# Designing a nanobody against a bacterial CPCC family cysteine-rich protein

The target, a bacterial CPCC family cysteine-rich protein: MIQSSSVCCPCCGHRTLRERGAFEICPVCFWQDDGQDEHNAAESLGGPNEISLSEGRSNYKLFGASRRQDLTHVRLPRPDERVGDA

The starting nanobody, numbered sequentially along its chain: QVQLQESGGGLVQPGGSLRLSCAASGSISSFSRLGWYRQDPGKGRELVALIYNDDGTIYAGSVKGRFTISRDNAKNTVYLEMSSLKPEDTAVYYCNAVSISETLDVDQFWGQGTQVTVSS

Backbone model:
């Protein structure tokens, strides 16, 4: 079992997940990792996020969460969650 | 500290109905989101339905109009009422709960699953 976060969230890029594709929810952007990555980022897969990964990424850059309804659920990344240039 | 226990699965004929229950060891009114997922052996887990604190719901397209998620806060129980069941609904169904702490950390809880089998 991974004891701490060691994998980057595909939406915000911060190191907030233990493993990819396990439906973990990033506390920084509130993206639920259903396994989307670069090869299907433009598609809405009908999963728990309702929007595509590309939309979630754009939303995070614009207002700090994967979706507007999640703004009250997110927080800034902790120092150990930040990746250098990301 | 929260435990989720699913029940209500079983063998049913196509066109039949089942009601799944998910009993929580704590108050479900404190969760920001509750839901049901399902998984076939050897395949990925997929969303079935979600219910939020404001009773907003999301359903997978394959189950819309046939499945209904609901909750009873007094019984600390989440339900999935399934009707018009099809063989492709055969899967292990997992209950899921999400809470958000005062420090905005996300806690996610999963049940152990209950088997639903739809066959003649």
């Amino acid at each position: 079992m991974i004891q701490s976060s060691s994998v980057c969230c595909p939406c915000c890029g911060h190191r907030t997940l233990r493993e990819r594709g396990a439906f973990e929810i990033c506390p920084v952007c509130f993206w639920q990792d259903d396994g989307q990555d670069e090869h299907n980022a433009a598609e809405s897969l009908g999963g728990p996020n309702e929007i595509s990964l590309s939309e979630g990424r754009s939303n995070y850059k614009l207002f700090g969460a994967s979706r507007r309804q999640d703004l009250t659920h997110v927080r800034l990344p902790r120092p150990d969650e930040r990746v250098g240039d990301a | 500290q929260v435990q989720l226990q699913e029940s209500g699965g079983g063998l049913v004929q196509p066109g039949g109905s089942l009601r799944l229950s998910c009993a929580a060891s704590g108050s479900i009114s404190s969760f920001s989101r509750l839901g049901w997922y399902r998984q076939d052996p050897g395949k990925g887990r997929e969303l079935v339905a979600l219910i939020y604190n404001d009773d907003g719901t999301i359903y997978a397209g394959s189950v819309k109009g046939r499945f209904t998620i609901s909750r009873d806060n007094a019984k600390n129980t989440v339900y999935l009422e399934m009707s018009s069941l099809k063989p492709e609904d055969t899967a292990v169904y997992y209950c899921n709960a999400v809470s958000i702490s005062e420090t905005l950390d996300v806690d996610q809880f999963w049940g152990q699953g209950t088997q639903v089998t739809v066959s003649s």

All structures and binding effects here are computed, and none has been measured.

## CDR3 and the target's arginines

What is the predicted effect of the binder mutations D105→W and Q108→S? Strongly negative. In CDR3, D105 forms salt bridges with target R75 and R78, while Q108 hydrogen-bonds to target Q32 and the F23 backbone. Tryptophan has no charge, serine has less reach, and the variant finds no reliable binding position.

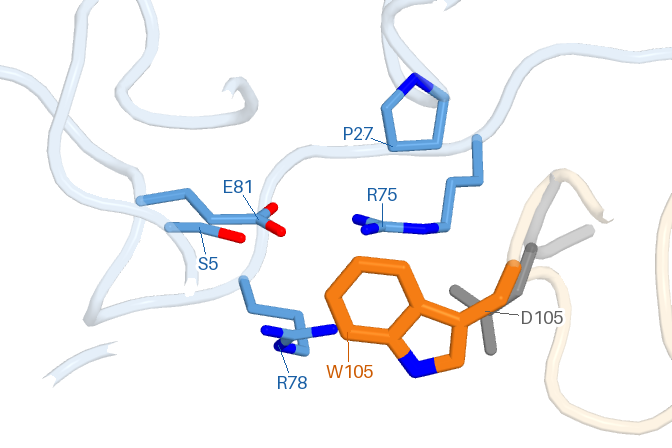
D105→W near target P27, R75 and R78, with the old side chain gray, the new one orange and target residues blue. Throughout, dashed lines are the polar contacts of just the one model drawn; a bond that most other predictions lack is treated as absent in the text.

How would you describe the impact of L104→V with D105→F? Very negative, most likely. L104 rests against target R75 and bonds to it through the backbone, but the variant cannot be placed with confidence. As in the previous round, the acid at 105 is gone.

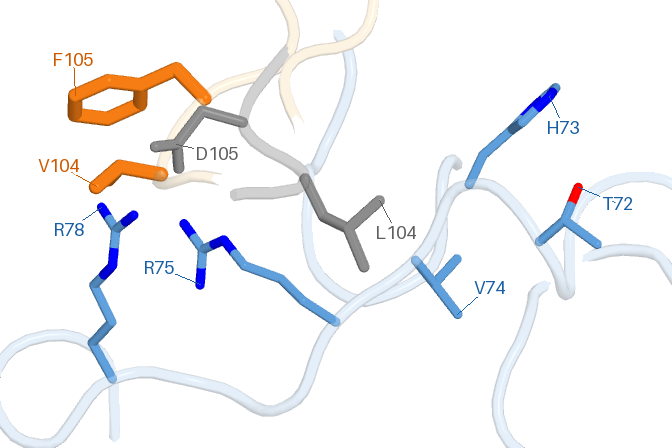
L104→V and D105→F, overlaid on the earlier pose, near target H73, R75 and R78.

Would a variant with Y52→N and D105→L lose its grip? Yes, its predicted grip loosens sharply, with no dependable pose. Y52, in CDR2, only grazes target P48 and R67, so suspicion falls on the lost salt bridges, though D105 has not been changed alone.

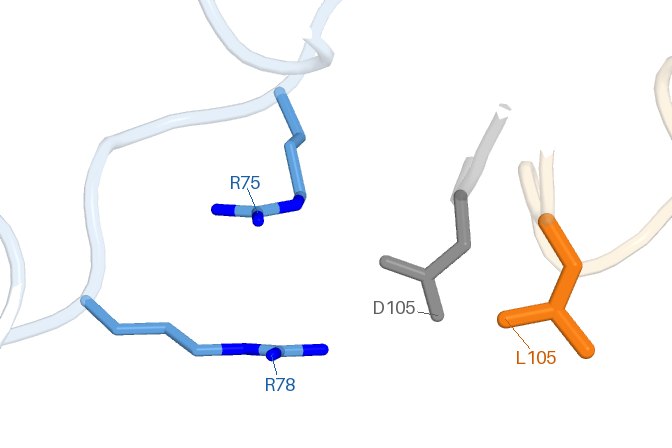
D105→L beside target R75 and R78.

## CDR1, CDR2 and their neighbors

Does R33→N give the target a stronger partner than the running best, still the starting design? No, a far weaker one is predicted. R33, in CDR1, hydrogen-bonds to target Q32. Asparagine may be too short to reach it, and this mutation alone leaves the pose uncertain.

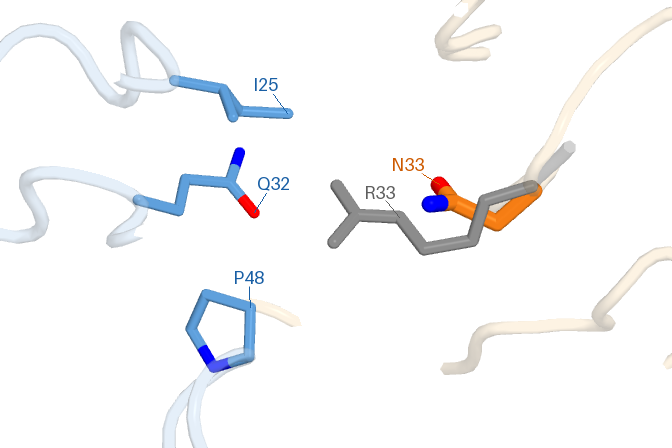
R33→N, overlaid on the earlier pose, near target I25, Q32 and P48.

What does I58→T do to target engagement? It probably strengthens it. In CDR2, isoleucine merely lies against target E50. Threonine keeps that contact and adds a hydrogen bond, plausibly a better match for an acid, even though binder R33 now sits near the like-charged target R67. This becomes the running best.

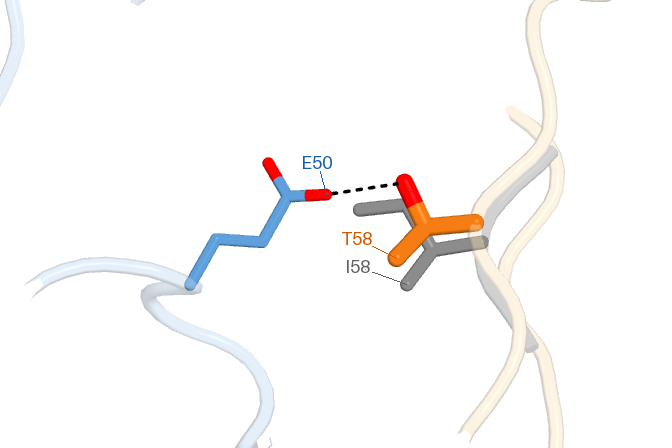
I58→T beside target E50.

What is the predicted effect of S32→Y with L104→F? Positive. Binder S32 hardly reaches target H73, whereas tyrosine lies against F30 and H73 and hydrogen-bonds to D70. F104 retains the contacts with target R75 and adds H73, and binder Y52 gains a hydrogen bond to target R67. Either new ring could be responsible, and both carry forward.

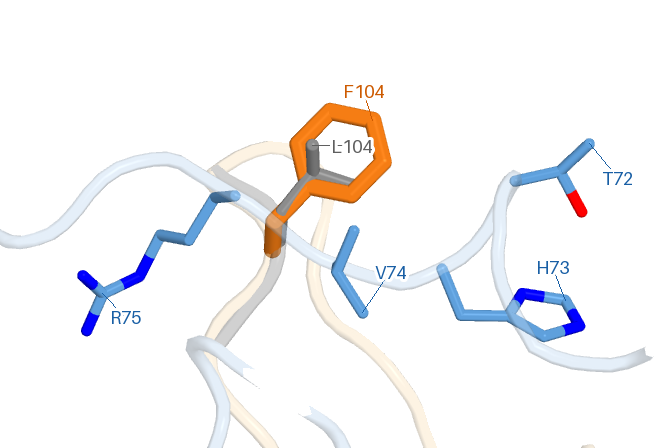
L104→F beside target T72, H73, V74 and R75.

How would you describe the impact of F31→L, T58→Q and F104→G? Positive, most likely. Neither residue at binder position 31 makes lasting contact. Q58 still leans on target E50 but now hydrogen-bonds to the backbone of G47 and P48. Glycine gives up the ring's contacts while keeping the backbone bond to target R75. The longer reach of Q58 may explain the gain, but no mutation is isolated. All three join the running best.

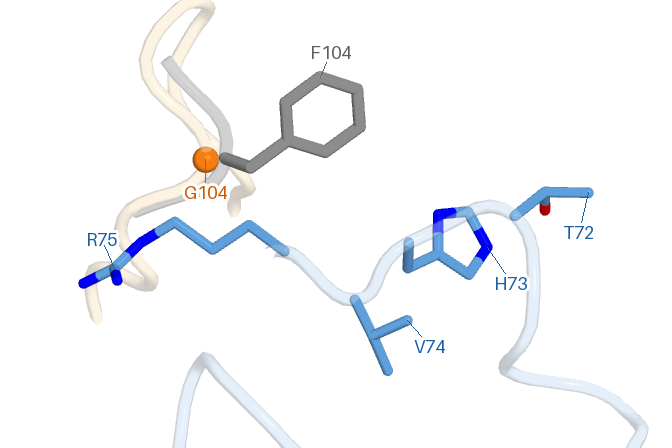
F104→G beside target T72, H73, V74 and R75.

## The contacts of CDR2 and CDR3

Would a variant with L50→R, I100→K and T103→Q lose its grip? Yes, a much looser grip is expected. R50 keeps leucine's contact with target P48 and adds hydrogen bonds to its backbone and to Q32, but brings positive charge near R67. K100 bonds to the target backbone at T72 and H73 but loses isoleucine's contact with F30. Q103 gains a backbone bond to target R78. The added bonds apparently cannot offset charge repulsion and lost nonpolar contact.

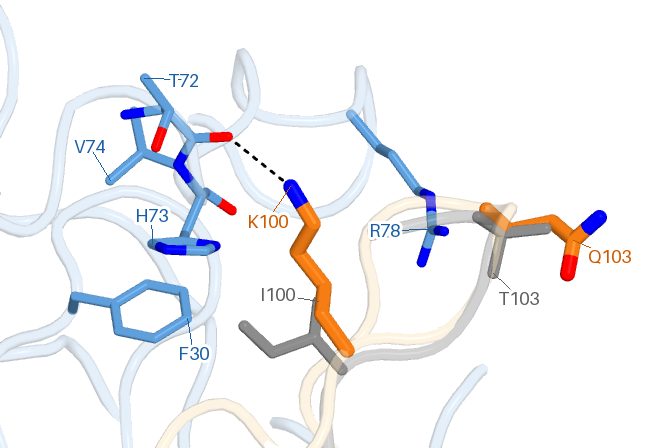
I100→K and T103→Q near target F30, T72, H73 and R78.

Do Y52→S and D105→V give the target a stronger partner? No, a far weaker one in the model. Serine loses the hydrogen bond to target R67, and valine loses the salt bridges. Binder G104 also lets go of target R75, and binder V106 of target P27, suggesting that D105 holds this stretch of CDR3 in place.

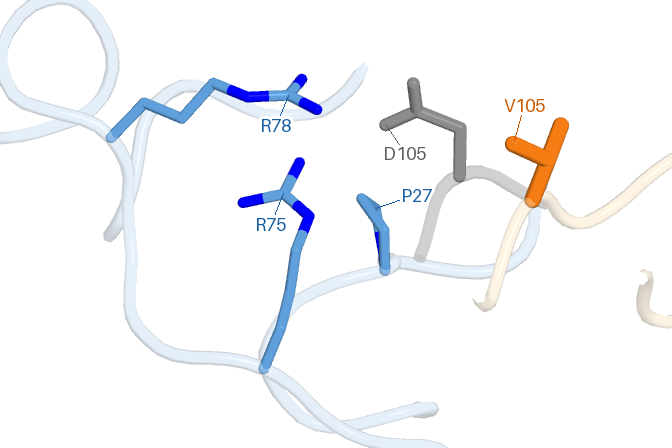
D105→V near target P27, R75 and R78.

## Around the target's F30, Q32 and H73

What do Y32→L and Q58→V do to engagement? They probably weaken it. L32 still touches target F30 and H73, and V58 still touches E50, but the hydrogen bonds to D70 and the G47–P48 backbone disappear. Nonpolar contact alone seems a poorer fit.

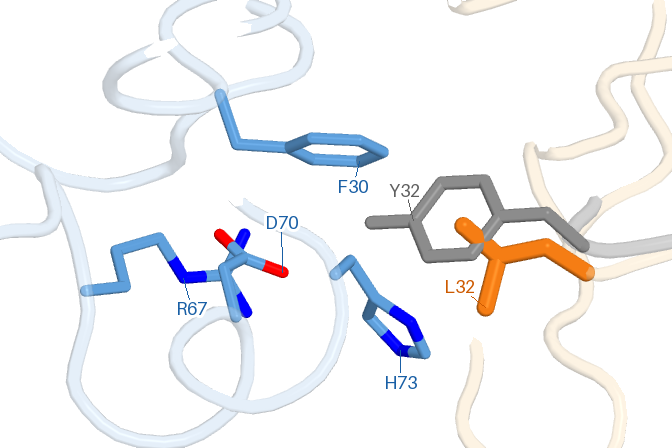
Y32→L near target F30, R67, D70 and H73.

What is the predicted effect of R33→Q, Y52→L and I100→S? Negative. Q33 preserves the hydrogen bond to target Q32 and removes the positive charge near R67. However, L52 cannot hydrogen-bond to R67, S100 only brushes target F30 and H73, and binder D105 loses its bridge to target R75. Those losses may outweigh the relief.

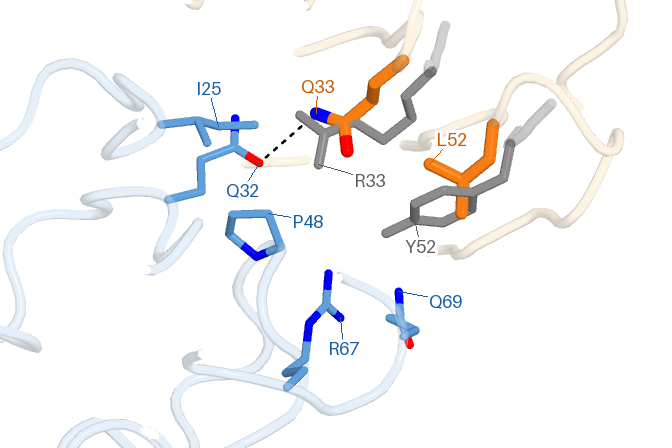
R33→Q and Y52→L near target Q32, P48, R67 and Q69.

How would you describe the impact of Y32→F, R33→E and Q108→K? Very negative, most likely, and no convincing pose emerges. Phenylalanine lacks the hydroxyl that bonds to target D70, glutamate reverses the charge beside target Q32, and lysine replaces the amide that holds the target's F23 backbone. The blame cannot be divided.

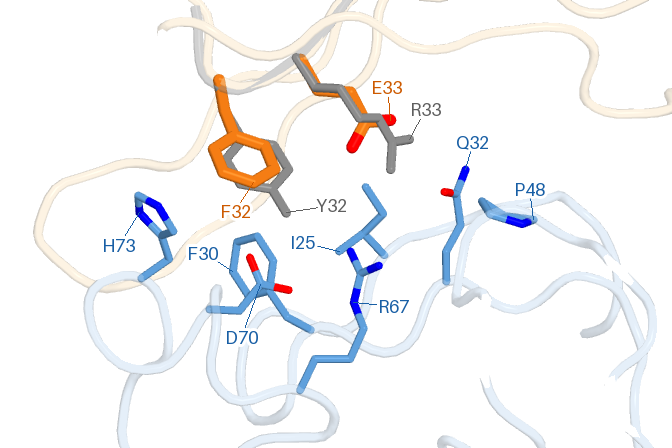
Y32→F and R33→E, overlaid on the earlier pose, near target F30, Q32, R67 and D70.

## The target's loops and the binder's reach

Would the G104→W variant lose its grip? No, its predicted grip stays about the same. Tryptophan spreads across target T72 through R75 and keeps the backbone bond to R75. The extra contact brings no clear gain, suggesting that the backbone matters more here than the side chain. G104 stays.

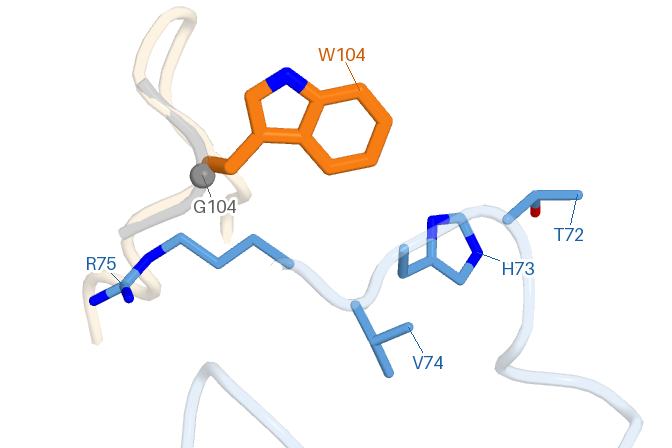
G104→W beside target T72, H73, V74 and R75.

Do Y32→L, Q58→D and I100→S give the target a stronger partner? No, a much weaker one is expected. L32 again forfeits the bond to target D70, and S100 loses hold of F30 and H73. D58 trades its bonds to the target backbone for a negative charge beside E50, which probably repels it.

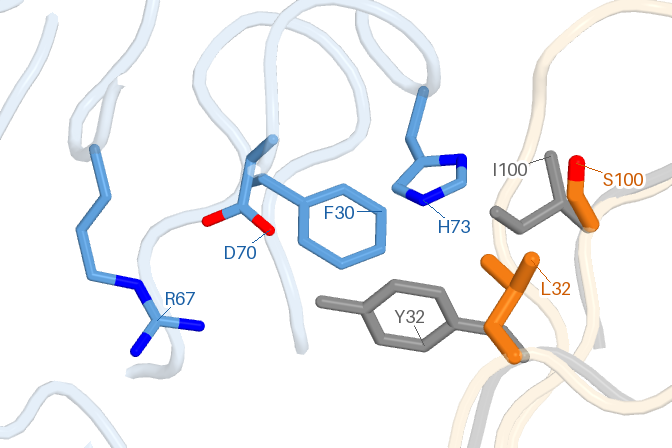
Y32→L and I100→S near target F30, D70 and H73.

What do R33→Q, G56→S and G104→L do to engagement? Probably very little. Q33 keeps the bond to target Q32, position 56 makes no lasting contact either way, and L104 rests against target R75 with its backbone bond intact. Given the result with asparagine, position 33 may need reach more than positive charge. The running best stands.

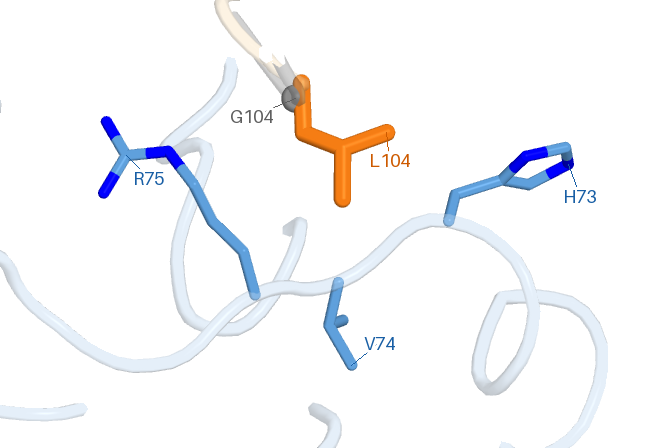
G104→L beside target H73, V74 and R75.

What is the predicted effect of Y32→N with L50→W? Strongly negative. N32 loses tyrosine's contacts with target F30, H73 and D70, while W50 meets R67 instead of P48. The nanobody shifts, separating binder R33, Y37 and Y52 from target Q32, F23 and R67, respectively. A lost anchor, excess bulk or both could be the cause.

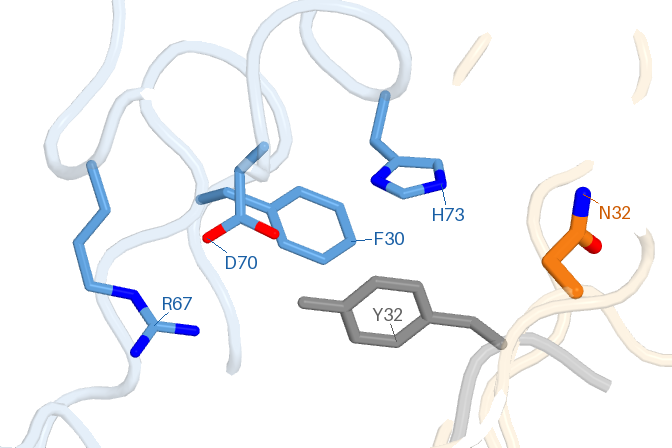
Y32→N near target F30, R67, D70 and H73.

How would you describe the impact of Y32→R, Y52→L and I100→V? Very negative, most likely. R32 and V100 still touch target F30 and H73, and R32 adds a salt bridge to D70 and hydrogen bonds to H73 and the Q69 backbone. L52 loses the bond to target R67, but the contacts do not readily explain so large a drop.

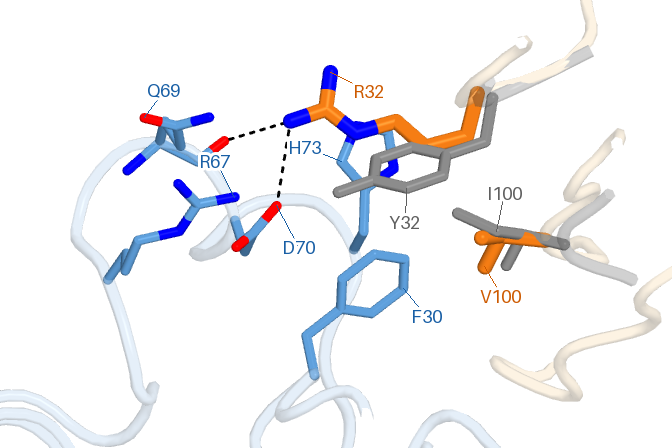
Y32→R and I100→V near target F30, Q69, D70 and H73.

## What this target wants

The overall best comes from the seventh round and differs from the start by F31→L, S32→Y, I58→Q and L104→G. It is predicted to bind far better than the start, with a confidently modeled interface.

Its sequence: QVQLQESGGGLVQPGGSLRLSCAASGSISSLYRLGWYRQDPGKGRELVALIYNDDGTQYAGSVKGRFTISRDNAKNTVYLEMSSLKPEDTAVYYCNAVSISETGDVDQFWGQGTQVTVSS

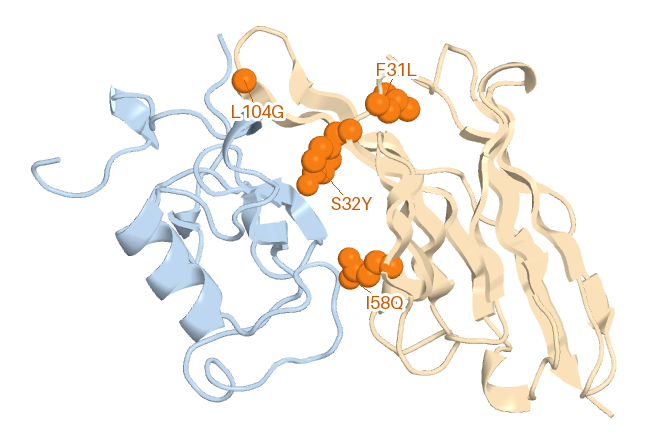
The whole final complex, with the target pale blue, the binder pale orange and side chains that differ from the start as orange spheres.

The predictions favor an acid at binder position 105, facing target R75 and R78, and a long hydrogen-bonding side chain at 33, reaching target Q32. They favor tyrosine at 32 for target F30, H73 and D70, tyrosine at 52 for R67, and glutamine at 58 and 108 for the target's backbone. Much of this evidence comes from combined mutations.

Nonpolar contact completes the modeled interface. Binder I100 meets target F30 and H73, binder L47 and L50 meet P48, and binder V98 and V106 meet I25. Framework residues Y37 and R45 lie against target F23. Position 104 keeps its backbone bond with side chains ranging from glycine to tryptophan.

The predictions argue against removing the acid at 105, placing asparagine at 33, enlarging 50, replacing I100 with a polar residue or setting an acid beside target E50. Extra contacts alone do not ensure better predicted binding.